Side-chain requirements of a minibinder against Blumeria BgtE-5901

The site on the Blumeria protein BgtE-5901 posed a problem of mixed chemistry. Its strands and loops placed hydrophobic side chains among charges of both signs and exposed backbone groups, so a binder had to cover nonpolar surface while replacing the hydrogen bonds that polar atoms would otherwise make with water. All structures and binding changes described here were computed by a model that assessed predicted interfaces, and none was measured.

The target sequence was: MKLFHATATIAVVSIMETLVTAVHWECLNVKFYETSVYQAAFFAWSNELNTVNNYPKRCIWEDPTGIDEQFRSFPLQATGLPWTSGTVSYYVVSNRNRSKLKVFSELRGGFLCNLKVTD

The starting minibinder, of 94 residues, was: MSAFRRFLRRILRRYSLEEIRRSPAIRRRVRRILRRFFRRFGLDVAFTADIVLLLFDPNFRFYRRVNRAVEEEEDIELSDEEFEELLDDDDDDQ

Modelled complex:
């Protein structure tokens, strides 16, 4: 009984440590952490289209699953603070429940930012 | 003919499919031009320059989804002058 509880506690702690070891996005030498990215994705779906300086926008992208669902874009800032206006150099693209998400950069002719495990 | 197909034809008068295929710089420019066109229709279309040619082939699902989205913006109509203005910006990718 006690050995099982200790084993379960260790397993839970290990899972929680893995979950705390979060991911981030790298757009060349610029990093975006999960809080900023998921916050922008939340803004994409909590605001009506085009109500925050022409954002969120309806967004089309090539989803390899082919499922017919809606995507929206919302800008990211290098500061990590919420975007409200100004130049759009980075943006998130997300479905409604944020289970499918990409980060794009408009710099250098446009590229997909890389998902990395945060140390 | 849809506004999207009309615009693609105007791009192809400036850059052949071969030029777009061979030149990374032309692909980046065509992407900028296309994204400016889409923004005129209130759309973001998320793609990199590497896959720009998928938007020129109606056999691809990506083309059809984008074309449908442009067609759904029924209130937006561009004059020939407005189409040409969208083509004239390739120095502003700063």
């Amino acid at each position: 009984m006690k050995l099982f509880h200790a084993t379960a506690t260790i397993a839970v702690v290990s899972i929680m440590e893995t979950l705390v070891t979060a991911v981030h996005w790298e757009c060349l030498n610029v990093k975006f952490y999960e809080t900023s990215v998921y916050q922008a994705a939340f803004f994409a779906w909590s605001n009506e289209l085009n109500t925050v300086n022409n954002y969120p926008k309806r967004c089309i992208w090539e989803d390899p699953t082919g499922i017919d669902e809606q995507f929206r874009s919302f800008p990211l800032q290098a500061t990590g603070l919420p975007w409200t206006s100004g130049t759009v150099s980075y943006y998130v693209v997300s479905n409604r429940n944020r289970s499918k998400l990409k980060v794009f950069s408009e710099l250098r002719g446009g590229f997909l930012c890389n998902l990395k495990v945060t140390d | 003919m849809s506004a999207f197909r009309r615009f693609l034809r105007r791009i192809l008068r400036r850059y052949s499919l071969e030029e777009i295929r061979r030149s990374p710089a032309i692909r980046r420019r065509v992407r900028r031009i296309l994204r400016r066109f889409f923004r005129r229709f209130g759309l973001d279309v998320a793609f990199t320059a590497d896959i720009v040619l998928l938007l020129f082939d109606p056999n691809f699902r990506f083309y059809r989804r984008v074309n449908r989205a442009v067609e759904e913006e029924e209130d937006i109509e561009l004059s020939d002058e407005e189409f040409e203005e969208l083509l004239d910006d390739d120095d502003d990718d700063q």

The binder met the target through helix 3, helix 5 and an intervening loop, whose Asp44 and Ala46 paired backbone to backbone with the target at Arg58 and Ile60. Each round compared one mutation with the reference, the best design up to that point, and only improvements were carried forward.

The first round introduced F62G in helix 5, where Phe62 lay against target Ile60, Trp61 and Glu62. The predicted effect on binding was strongly unfavorable. The variant could not be placed reliably, perhaps because glycine both removed a broad packing surface and loosened the helix.

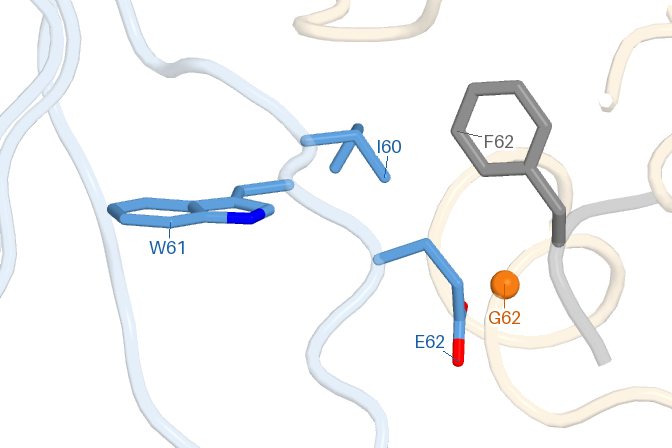
F62G beside target Ile60, Trp61 and Glu62, with the old side chain gray, the new residue orange and target residues blue. The close-ups each come from a single predicted structure, whose polar contacts are dashed; the text counts only contacts that most of the models share.

R65P replaced a helix 5 arginine that hydrogen-bonded to the backbone of target Trp61. Predicted binding was far lower. No dependable complex emerged; proline cannot donate that bond and probably distorted the helix as well.

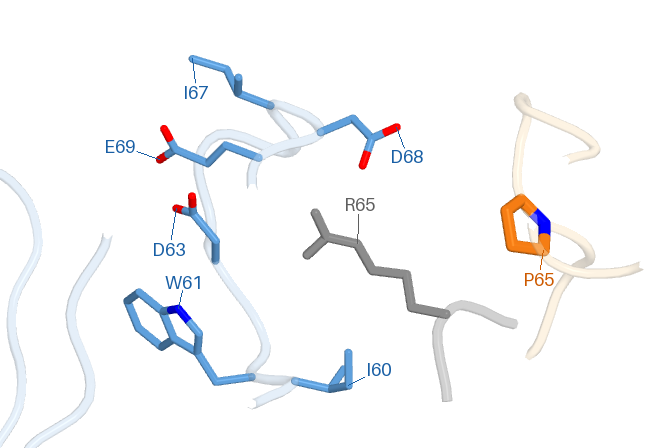
R65P laid onto the earlier pose, near target Ile60, Trp61, Ile67 and Asp68.

The binder carrying F47I, at a loop position that only grazed target Phe104, was predicted to outperform the reference by a wide margin, and succeeded it. Ile47 merely brushed target Tyr91, Gly109 and Gly110, but binder Ala46 gained packing against target Trp61, and binder Thr48 against target Phe104 and Gly110. The smaller, β-branched residue may have helped its neighbors settle.

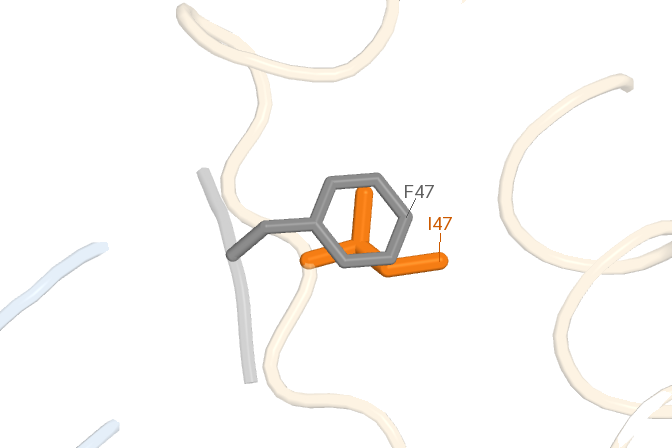
F47I, with no target residue close enough to be drawn.

V45F enlarged a loop valine in light contact with target Ile60. It was expected to weaken binding greatly. Phe45 packed more fully against that isoleucine, but binder Ala46 lost contact with target Tyr91, and binder Ala49 lost a backbone hydrogen bond to target Gly109. The ring seemingly gained its contact by displacing the rest of the loop.

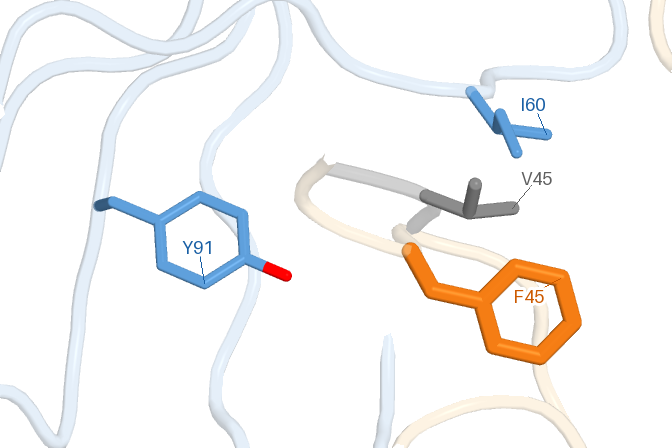
V45F with target Ile60 and Tyr91.

The next round examined T48R, at a loop threonine resting on target Phe104, Gly110 and Phe111. Modelled binding was diminished. Arg48 formed a salt bridge with target Glu62 but left Phe104, and a backbone bond between binder Ala49 and target Gly110 disappeared. The new charge pair apparently did not repay the loss of close fit.

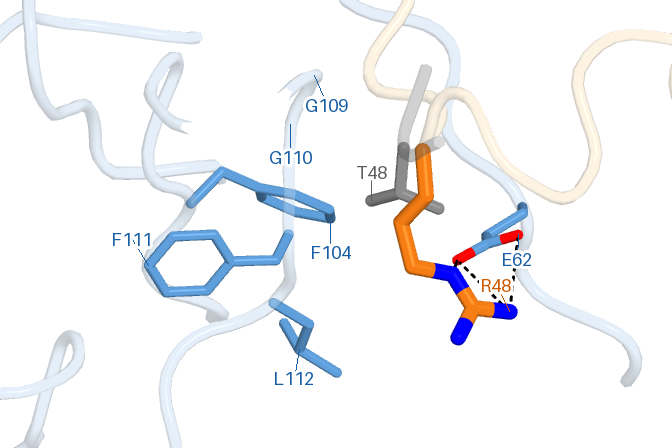
T48R with target Glu62, Phe104, Gly110 and Phe111.

For E73W, which replaced a loop glutamate salt-bridged to target Arg58, the computed effect was very unfavorable. The model found no trustworthy arrangement of the two chains. Loss of the complementary charge was a plausible cause, although the bulk of tryptophan may also have mattered.

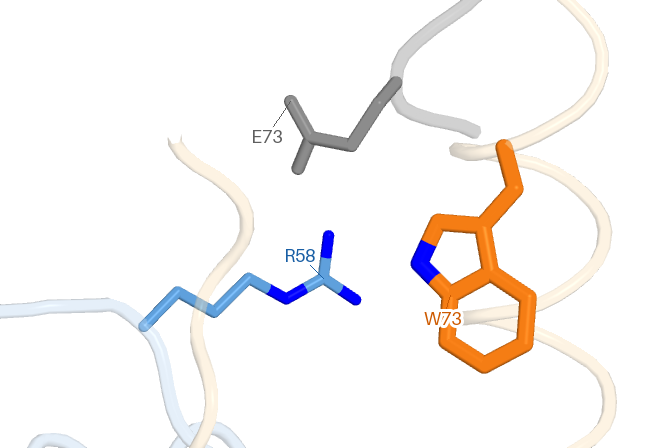
E73W laid onto the earlier pose, beside target Arg58.

R65H returned to binder Arg65, which in the current reference hydrogen-bonded to the backbone of target Ile67. Predicted binding was much lower. His65 lay against target Ile60 and Ile67 without making that bond. Together with the proline result, this suggested that the position needed a long donor able to reach the target backbone.

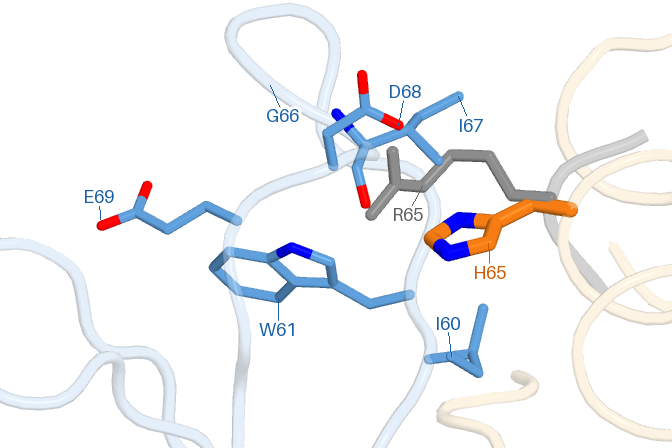
R65H with target Ile60, Trp61, Gly66 and Ile67.

R31A truncated a helix 3 arginine that formed a salt bridge with target Glu106 and both touched and hydrogen-bonded to Gly109. This variant outperformed the reference in predicted binding and replaced it, retaining F47I. Ala31 scarcely reached target Gly109, but binder Arg35 took up the backbone bond to it and gained contact with target Phe104, while binder Arg39 paired with target Glu106. Removing one of several crowded arginines may have let the others find better positions.

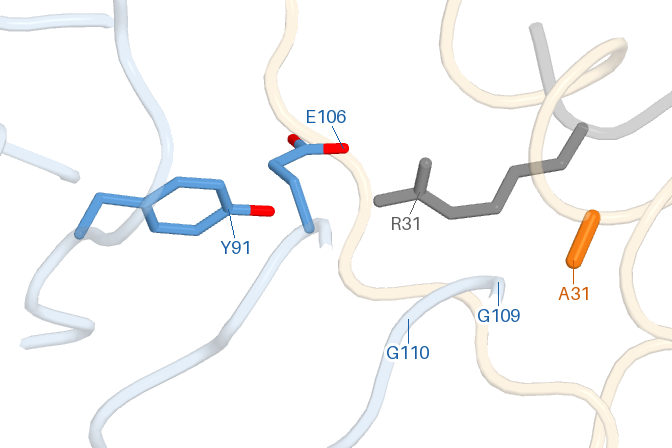
R31A with target Tyr91, Glu106, Gly109 and Gly110.

D44E lengthened a loop aspartate that, besides its backbone pairing, hydrogen-bonded to target Tyr55 and Ser73 and touched Lys57 and Tyr91. The mutation was expected to weaken binding. Glu44 kept these interactions and added target Cys59, yet binder Arg35, Val45 and Arg61 lost packing against target Phe104, Ile60 and Gly66, respectively. Accommodating the extra methylene probably shifted the binder.

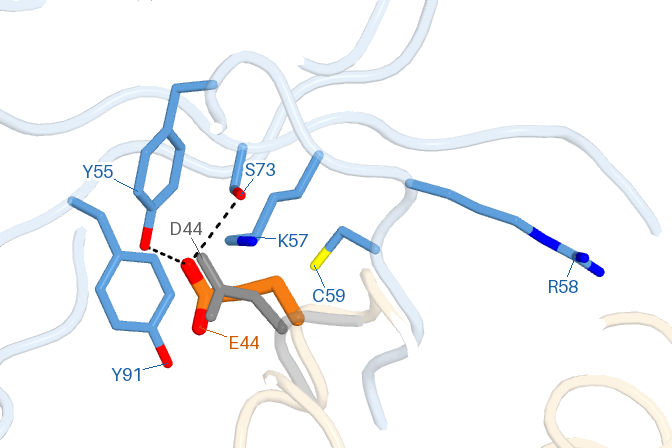
D44E with target Tyr55, Lys57, Cys59, Ser73 and Tyr91.

I47L was examined next, where Ile47 made only glancing contact with target Phe104, Gly109 and Gly110. Computed binding was sharply diminished. Leucine was similarly peripheral, so its direct contacts did not explain the result, although binder Arg35 lost its packing against target Phe104. Leucine and phenylalanine both lack β-branching, which pointed to a role for isoleucine in shaping the loop.

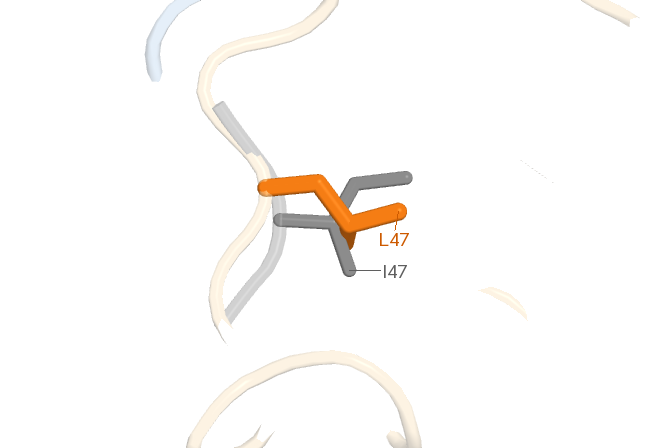
I47L, with no target residue near enough to appear.

For R61P, at a helix 5 arginine touching target Gly66, the predicted effect was essentially null, and the reference stood. Pro61 made no persistent target contact, and binder Arg65 lost its bond to target Ile67. The arginine at position 61 thus appeared dispensable, and proline may have been easier to accommodate here than farther along the helix.

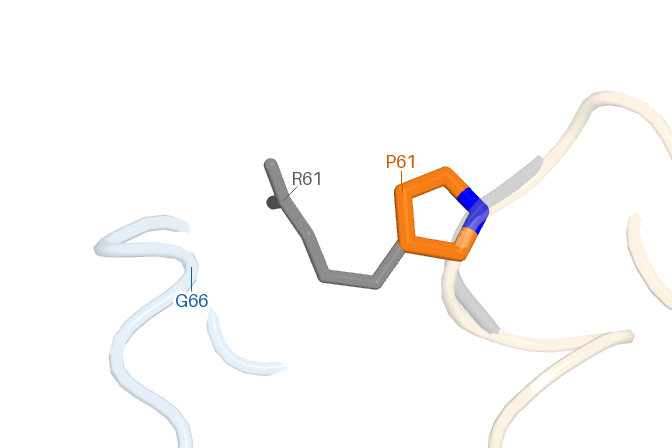
R61P beside target Gly66.

A46F altered the loop alanine that paired with the backbone of target Ile60 and nestled against Trp61 and Phe104. Predicted binding was far lower. Phe46 preserved those contacts and reached target Leu112, but binder Arg65 exchanged its bonds to target Gly66 and Ile67 for one to Trp61. The ring was probably too large to fit without repositioning the binder.

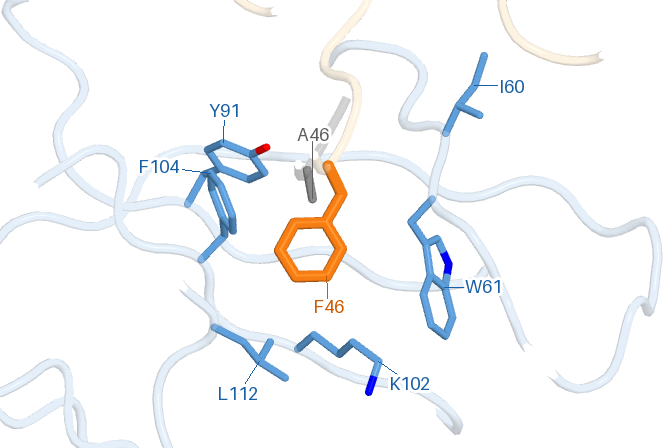
A46F with target Ile60, Trp61, Phe104 and Leu112.

The binder carrying V45W, in place of the valine now seated on target Ile60, fell far short of the reference in modelled binding. Trp45 moved onto target Phe104 and made a backbone hydrogen bond to Tyr91, while binder Ala46 lost its packing against target Trp61 and Phe104. As with phenylalanine, aromatic bulk here seemed to dislodge neighboring residues.

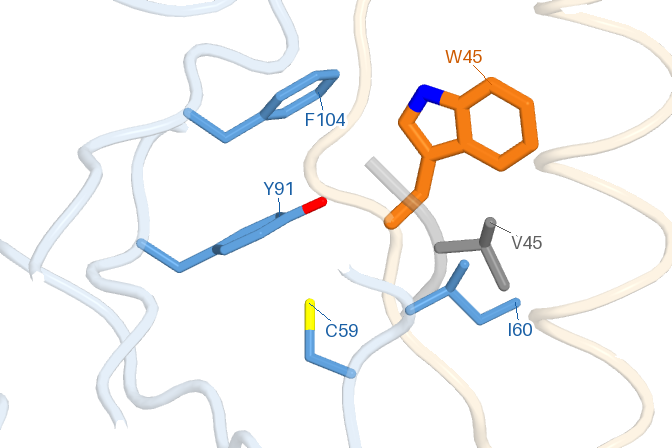
V45W with target Cys59, Ile60, Tyr91 and Phe104.

R35P removed the helix 3 arginine that lay on target Phe104, formed a salt bridge with Glu106 and bonded to the backbones of Glu106 and Gly109. It was expected to weaken binding severely. No reliable binding geometry was obtained, so the loss of this network could not be separated from likely damage to the helix.

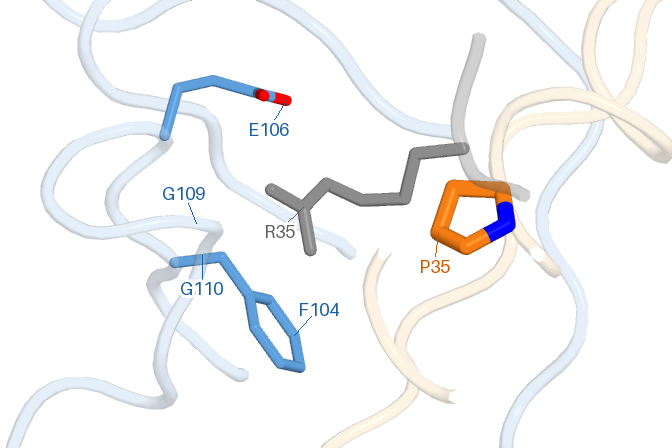
R35P with target Phe104, Glu106, Gly109 and Gly110.

A46G removed the methyl group that binder Ala46 presented to target Trp61 and Phe104. Predicted binding was greatly diminished. Gly46 kept the backbone bond to target Ile60 but lost both aromatic contacts, and binder Arg65 again switched to target Trp61. Read alongside A46F, this suggested a shallow space suited to a methyl group, with the flexibility of glycine a possible further cost.

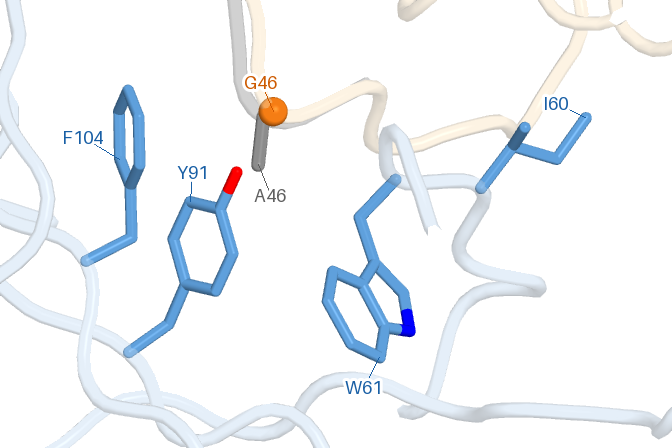
A46G with target Ile60, Trp61, Tyr91 and Phe104.

For I51L, at a loop isoleucine that only skimmed target Glu62, the computed effect was about neutral, and the mutation was not kept. Leu51 packed against that glutamate and binder Arg61 formed a salt bridge with it, while binder Leu54 lost contact with it. These changes may have roughly cancelled.

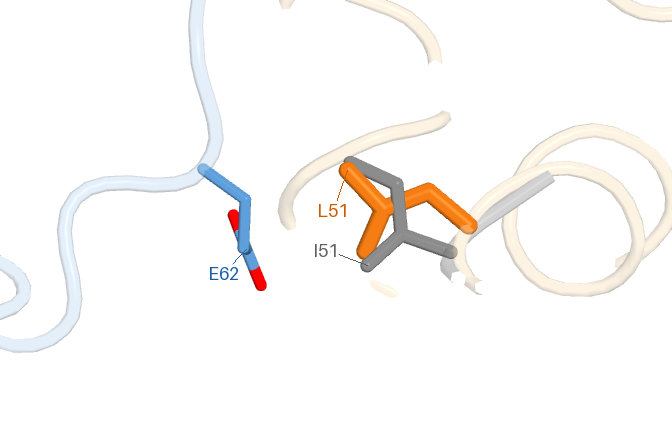
I51L beside target Glu62.

The best design overall was F47I/R31A, which had a confidently modelled interface and was predicted to bind far better than the starting binder.

Its sequence was: MSAFRRFLRRILRRYSLEEIRRSPAIRRRVARILRRFFRRFGLDVAITADIVLLLFDPNFRFYRRVNRAVEEEEDIELSDEEFEELLDDDDDDQ

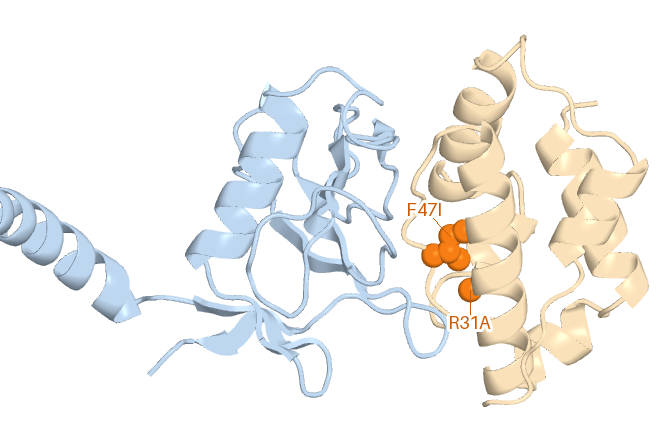
The final complex, with the target pale blue, the binder pale orange and the F47I/R31A side chains as orange spheres.

The predictions favored a closely fitted binder loop paired with the backbone of target Arg58 and Ile60. That loop did best with a short aspartate at 44, a compact valine at 45, alanine at 46 against target Trp61 and Phe104, β-branched isoleucine at 47 and threonine at 48. Around it, the favored design set binder Arg35 and Arg39 against target Glu106, with a small residue at 31 apparently leaving them room. It also kept an aromatic at 62 over target Ile60 and Trp61, a long hydrogen-bond donor at 65 and an acid at 73 facing target Arg58. The predictions disfavored extra bulk at 44, 45, 46 or 48, glycine at 46 or 62, and proline at 35 or 65. Overall, they rewarded side chains that let their neighbors fit more than those that merely added contacts of their own.